# Substitutions in a minibinder against phosphinothricin acetyltransferase

A lysine projects from a helix of the target, bacterial phosphinothricin acetyltransferase, offering a binder both a charged tip and a long nonpolar stem. The site around it includes a hydrophobic patch and the face of a beta sheet, and a 72-residue helical minibinder is modelled across these surfaces. All structures and binding effects here are computed, not measured.

Target sequence: MADYPQHLVHPHRLFDGTEVVIRPIRTEDAALEQDFVRGLSDDSRYNRFMGQLRELAPRKLQYMTTIDYDQHMALIATVMRDGHEVEIGVARYVVTPGSESCEFAIVVDDAWQGTGVAGILMLDLIEAARGKGLKAMVGFVLASNHKMLKFCRQLGFEFHRDMGEGDTVNVVKTL

Starting binder sequence: MTYAERRLARLIALKDRPDAVVAAELGSAMPTLEDAVAVTLEIEKASDETGDPWLERLFNRAWYAALNVPRN

The two are predicted to dock like this:
Amino acid sequence: MADYPQHLVHPHRLFDGTEVVIRPIRTEDAALEQDFVRGLSDDSRYNRFMGQLRELAPRKLQYMTTIDYDQHMALIATVMRDGHEVEIGVARYVVTPGSESCEFAIVVDDAWQGTGVAGILMLDLIEAARGKGLKAMVGFVLASNHKMLKFCRQLGFEFHRDMGEGDTVNVVKTL
Amino acid sequence: MTYAERRLARLIALKDRPDAVVAAELGSAMPTLEDAVAVTLEIEKASDETGDPWLERLFNRAWYAALNVPRN
Repeated sequence: MADYPQHLVHPHRLFDGTEVVIRPIRTEDAALEQDFVRGLSDDSRYNRFMGQLRELAPRKLQYMTTIDYDQHMALIATVMRDGHEVEIGVARYVVTPGSESCEFAIVVDDAWQGTGVAGILMLDLIEAARGKGLKAMVGFVLASNHKMLKFCRQLGFEFHRDMGEGDTVNVVKTL
Repeated sequence: MTYAERRLARLIALKDRPDAVVAAELGSAMPTLEDAVAVTLEIEKASDETGDPWLERLFNRAWYAALNVPRN
């Protein structure tokens, strides 16, 4: 079990004054992570489809929460509600085997989009990757996800469509 | 074979190809939310059955892509 990277625990204050903590995920967060995933969509048109994805199998939940903080990093954003933490977003990376690159992913609760949380998560994740000596961060974004692509461009990612008219865009940031 | 089973078989056949090729095949397998969910669940099943780290990483990619499918 790798030591918890305490140096990655960062309090932040959003524009509206709300206090958010960004911190690495740990095994004890399994319930927190499952609750977050269950809450990711309140759109009734998508509830039928998303329900199956929102119920993570125990092994997948373990994969997402019990990480080594070296080849797999995950930072969660939390707020306090009624005396306990509530997860509102997660950003993670996994080092590509045999390389100095990592692949990232991010999701933020719909209610918290546009508040700056996604930006804070990604900036802290980028700094964590730099601290590990990684040289590139790569994302694979569906070409239809214009909001995510705009967000990645704002963070300084370059766009690559190496496969012509493919359904994905590779976004790459030199670290 | 179901749609998701066919698409997973195609993805596995690309295991040794560059990640951009795998990502393009994955994206083409997910034209609708229903397809994205079905493919993601099939990857999860295969990952659970085999313990293959490559399938675990593929699941993670697919899962986040499905969660981020744009909502109107």

The lysine is target K60. Binder helices 3 and 4 supply most of the starting interface, while helix 2 lies beside the sheet. Each mutant is built on, and compared with, the working design, meaning the best so far. Substitutions always refer to the binder.

Mutant 1. P18S/D35E changes a loop proline and a helix 3 aspartate, neither in steady contact with the target. The pair ranks far lower, and the binder can no longer be placed reliably. Contacts do not explain this, and neither substitution can be blamed alone.

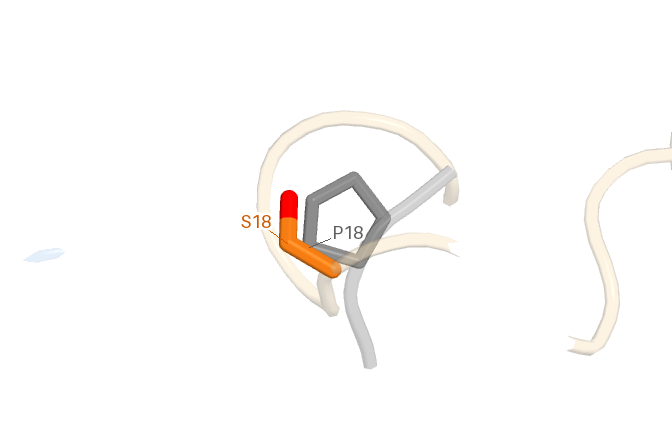
P18S, with no target residue near enough to draw; close-ups show the old side chain in gray, the new one in orange and any target residues in blue. Only one of the repeated predictions is pictured each time, with dashes for its possible hydrogen bonds; a bond that most other predictions lack is treated as absent in the text.

Mutant 2. A66L enlarges a helix 4 alanine that grazes target M50 and L53. It is computed to be strongly unfavorable, leaving no dependable model of the complex. Although leucine suits such nonpolar neighbors chemically, there may be too little room for it.

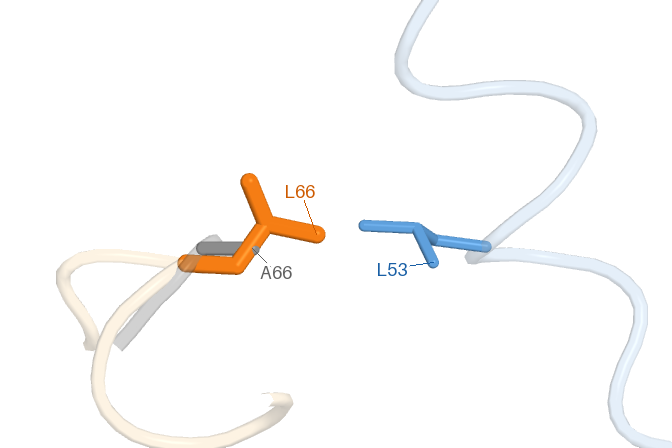
A66L beside target L53, with the mutant overlaid on the working design's pose.

Mutant 3. D48W replaces the helix 3 aspartate that forms a salt bridge with target K60. The mutant comes out far behind in the prediction, and its placement is uncertain. Tryptophan cannot balance the lysine's charge, so losing the ion pair is a likely cause.

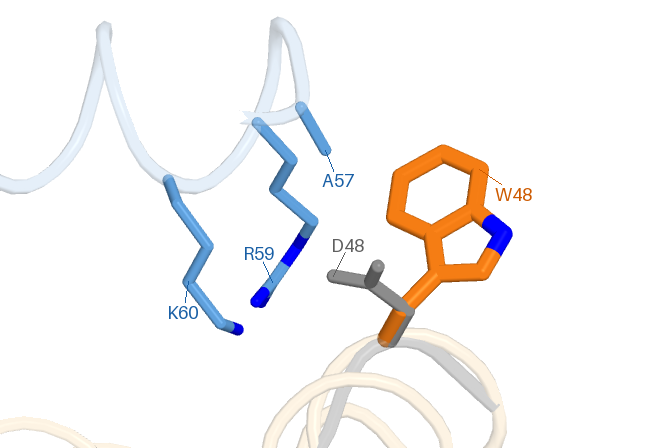
D48W superimposed on the earlier pose, with target A57, R59 and K60.

Mutant 4. D19F puts an aromatic ring on helix 2, where aspartate only brushes target T96. The substitution is predicted to be harmful. The ring just reaches target E103, while elsewhere binder V37 gains contact with target M50. A hydrophobic group with so little to bury against may be a poor trade for a well-solvated aspartate.

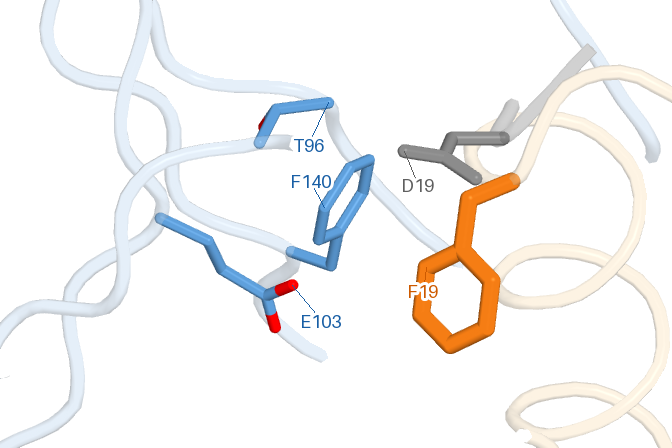
D19F with target T96, E103 and F140.

Mutant 5. R61N shortens a helix 4 arginine that pairs with target E103 and rests against target F140. It ranks lower, with no trustworthy binding geometry. Asparagine has no charge to offer the glutamate and probably lacks the reach to cover the ring.

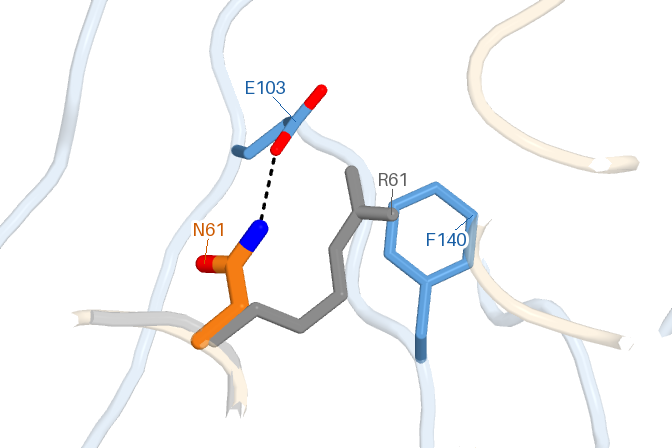
R61N near target E103 and F140.

Mutant 6. G27I adds a branched side chain to helix 2 at a glycine that skims target L142, D167 and T168. The prediction puts it far behind and settles on no clear arrangement. Glycine may let this helix approach the sheet more closely than isoleucine can.

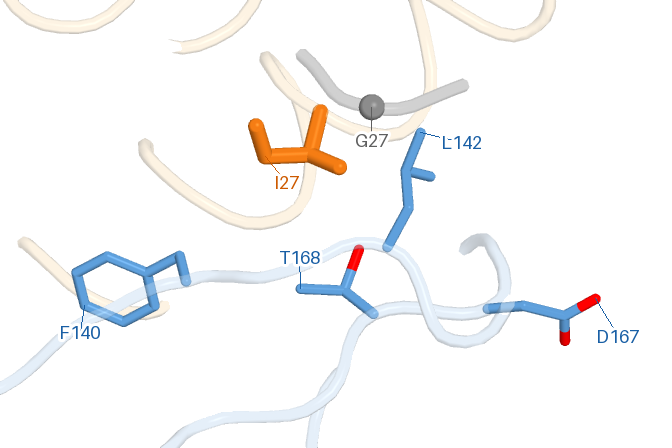
G27I facing target F140, L142, D167 and T168.

Mutant 7. F59E places an acid on helix 4 where phenylalanine lies against target K60. This is predicted to be very harmful, and the complex is too uncertain to show new contacts. Glutamate could in principle pair with lysine, but this position seems to need nonpolar surface against the lysine's stem.

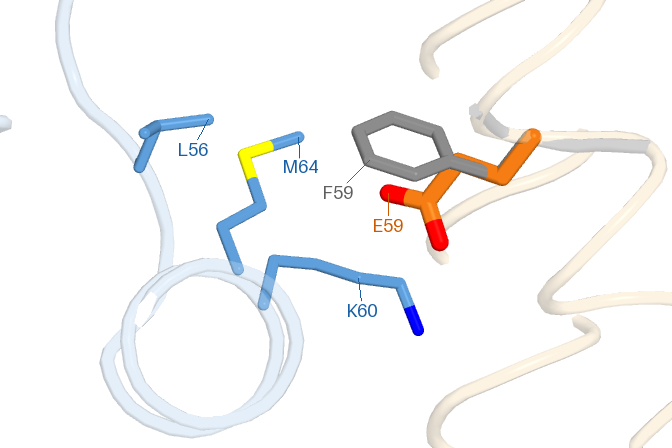
F59E laid over the earlier pose, with target L56, K60 and M64.

Mutant 8. Y64Q replaces a helix 4 tyrosine that lies across target V90, R92, A105, I106 and V107 and hydrogen bonds to R92. It ranks far lower and cannot be positioned with confidence. Glutamine can still form hydrogen bonds, but it probably cannot cover the sheet as a broad, flat ring does.

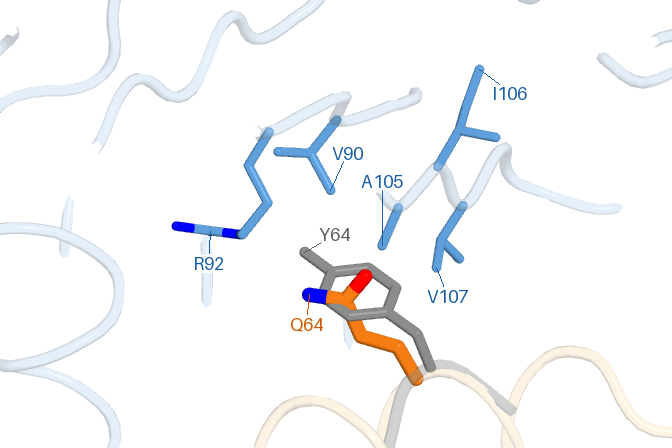
Y64Q against target V90, R92, A105, I106 and V107.

Mutant 9. D48I/G51E alters the aspartate paired with target K60 and a loop glycine lightly touching target R59. The combination is computed to be highly unfavorable, with no reliable bound structure. As in mutant 3, the charge at position 48 is gone, although replacing a flexible loop glycine could also contribute.

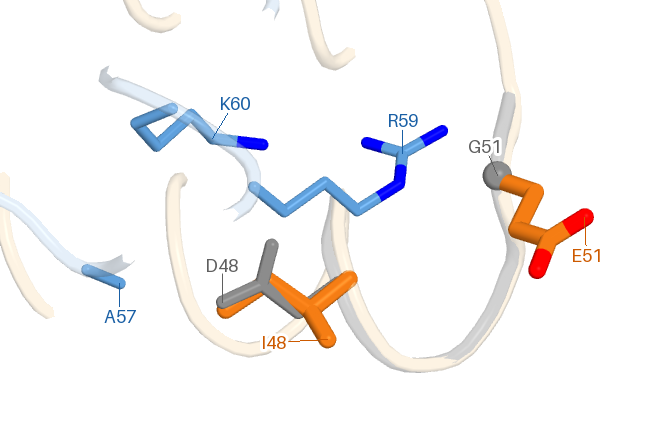
D48I/G51E overlaid on the earlier pose, near target A57, R59 and K60.

Mutant 10. D19E/E44H changes two peripheral acids: binder D19 grazes target T96, and E44 on helix 3 grazes target A57 and K60. Together they come out far behind in the prediction, and the docking is unresolved. Removing negative charge near K60 is a plausible cause, but the two effects cannot be separated.

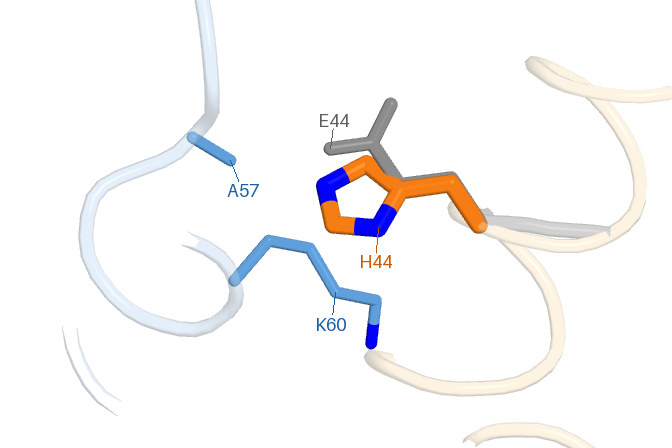
E44H superimposed on the earlier pose, beside target A57 and K60.

Mutant 11. E56D/F59D acts on helix 4, where E56 forms salt bridges with target R59 and K60 and leans on target Y63, and F59 lies against K60. This mutant ranks far lower, and its contacts cannot be read reliably. The result echoes the acid at position 59 in mutant 7, though the shorter reach at position 56 may also matter. The starting sequence is still the working design.

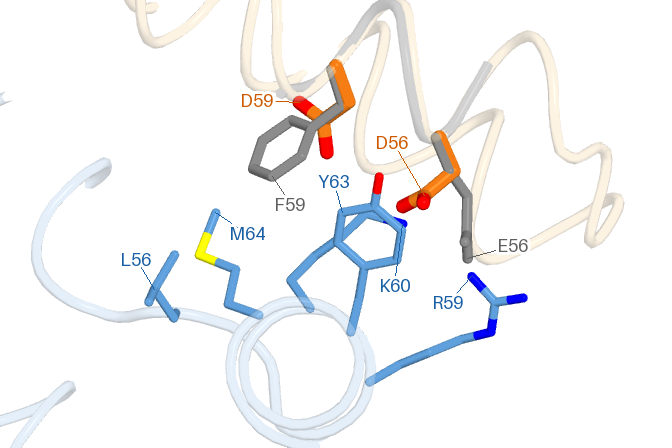
E56D/F59D laid over the earlier pose, with target L56, R59, K60, Y63 and M64.

Mutant 12. A24S/A65M replaces a helix 2 alanine that skims target M163 and T168 and a helix 4 alanine that just reaches target L142. The pair is computed to be strongly favorable and enters the working design. S24 now sits against target D162, and M65 against L142. Elsewhere, binder D19 meets target F140, and the backbones of binder A23 and L67 hydrogen bond to target T168 and Y46, respectively. A hydroxyl suits an aspartate neighbor and methionine suits a leucine, so either or both may improve the fit.

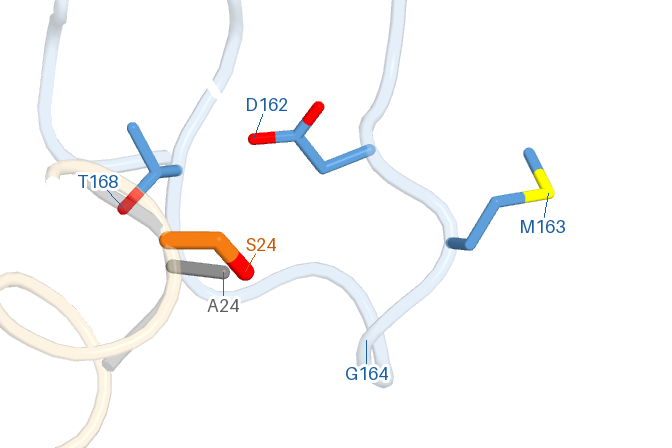
A24S with target D162, M163, G164 and T168.

Mutant 13. M65S exchanges the methionine resting on target L142 for a small polar residue. The change is predicted to be very harmful, leaving the binder without a well-defined placement even though S24 remains. This suggests that nonpolar contact at position 65 matters, but because serine is not the original alanine, it does not settle the credit for mutant 12.

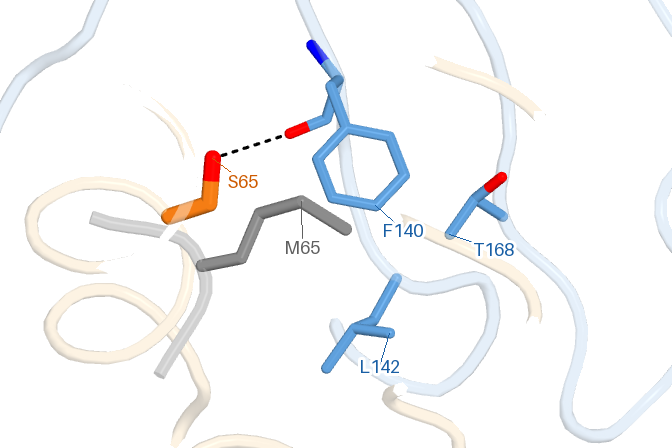
M65S near target F140, L142 and T168.

Mutant 14. W63F changes a helix 4 tryptophan that nestles among target V37, L53, L56 and M64 and hydrogen bonds to the L53 backbone. It comes out ahead in the prediction and is carried forward. Phenylalanine keeps the same hydrophobic neighbors without the hydrogen bond. Binder R71 gains contact with target S41, while binder Y64 loses contact with target I106. The smaller ring may fit this pocket more comfortably, though the contacts alone do not show why.

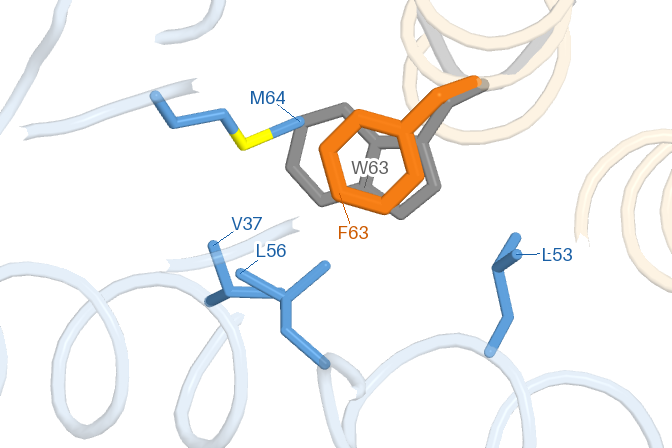
W63F among target V37, L53, L56 and M64.

Mutant 15. A20E lengthens a helix 2 alanine in marginal contact with target F140 and N170. It is predicted to be harmless, ranking about level with the working design, and is not kept. The glutamate lies against N170, but this added contact at the rim seems to offer no net benefit.

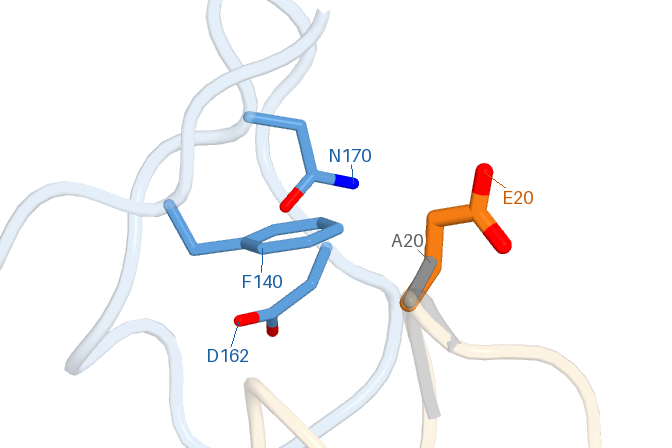
A20E beside target F140, D162 and N170.

Mutant 16. D19L replaces the helix 2 aspartate, which now touches target F140 and lies near the like charge of target E103. The mutant ranks lower. Leucine contacts target T96 and F140, but binder R61 loses its own contact with F140. That loss may outweigh any relief of repulsion or, as with D19F, a hydrophobic residue may simply suit this edge poorly.

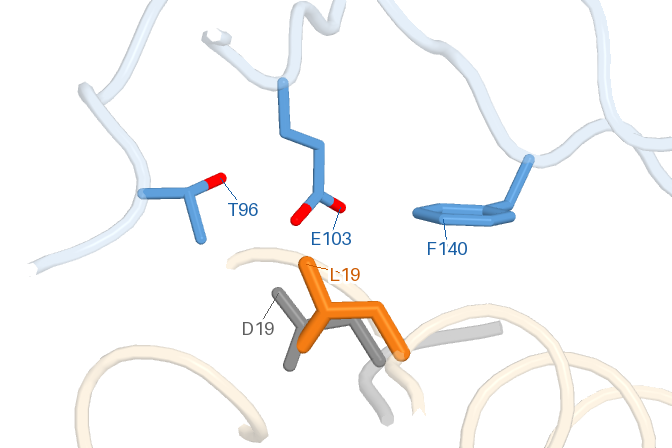
D19L with target T96, E103 and F140.

Mutant 17. V69F enlarges a valine in the loop after helix 4 that only brushes target L142. The substitution is predicted to be helpful and joins the working design. The ring settles against L142, while binder R71 gives up its packing against target S41. Phenylalanine probably spans a gap that valine cannot, adding nonpolar cover to the leucine that binder M65 also touches.

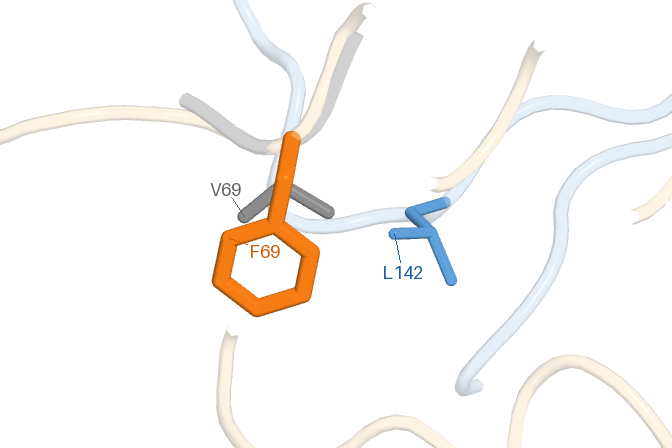
V69F beside target L142.

The best design overall is mutant 17, which carries A24S/W63F/A65M/V69F. It ranks far higher than the start, and its interface is predicted with confidence.

Final binder sequence: MTYAERRLARLIALKDRPDAVVASELGSAMPTLEDAVAVTLEIEKASDETGDPWLERLFNRAFYMALNFPRN

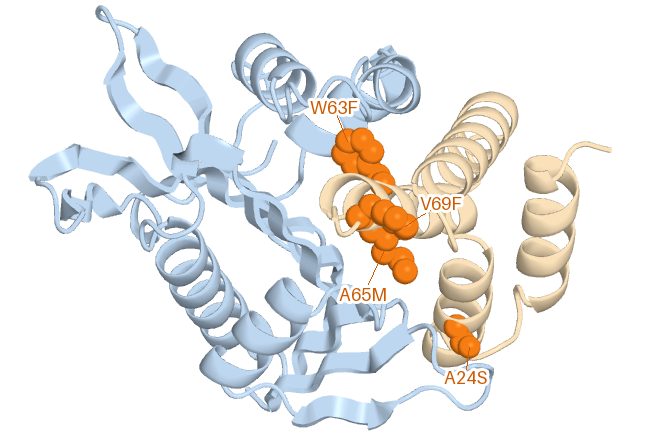
The whole final complex, with the target in pale blue, the binder in pale orange and the side chains that differ from the start as orange spheres.

Against this target, the predictions favor a largely nonpolar face on helix 4 and the loop after it. Phenylalanine is preferred to tryptophan at binder position 63, in the pocket of target V37, L53, L56 and M64. Tyrosine is preferred to glutamine at 64, over target R92, A105 and V107. Binder M65 and F69 supply large hydrophobic side chains for target L142. Binder L33, V37, L41 and L67 add nonpolar contacts, and binder N68 and R71 polar ones, though these positions are untested.

Around that core, the predictions favor matching the target's charged residues in both charge and shape. Target K60 is best served by an acid at binder position 48 and a ring at 59, with binder E44 and E56 retained nearby. Arginine at 61 reaches both target E103 and F140, and serine at 24 hydrogen bonds to target D162 in the final model.

The predictions disfavor bulk at binder G27 and A66, an acid at 59, smaller polar residues at 61, 64 and 65, and hydrophobic residues at 19 and 48. A light contact does not by itself mean there is room to grow: the larger nonpolar side chains that the predictions favor here are those at 65 and 69, which settle onto target L142.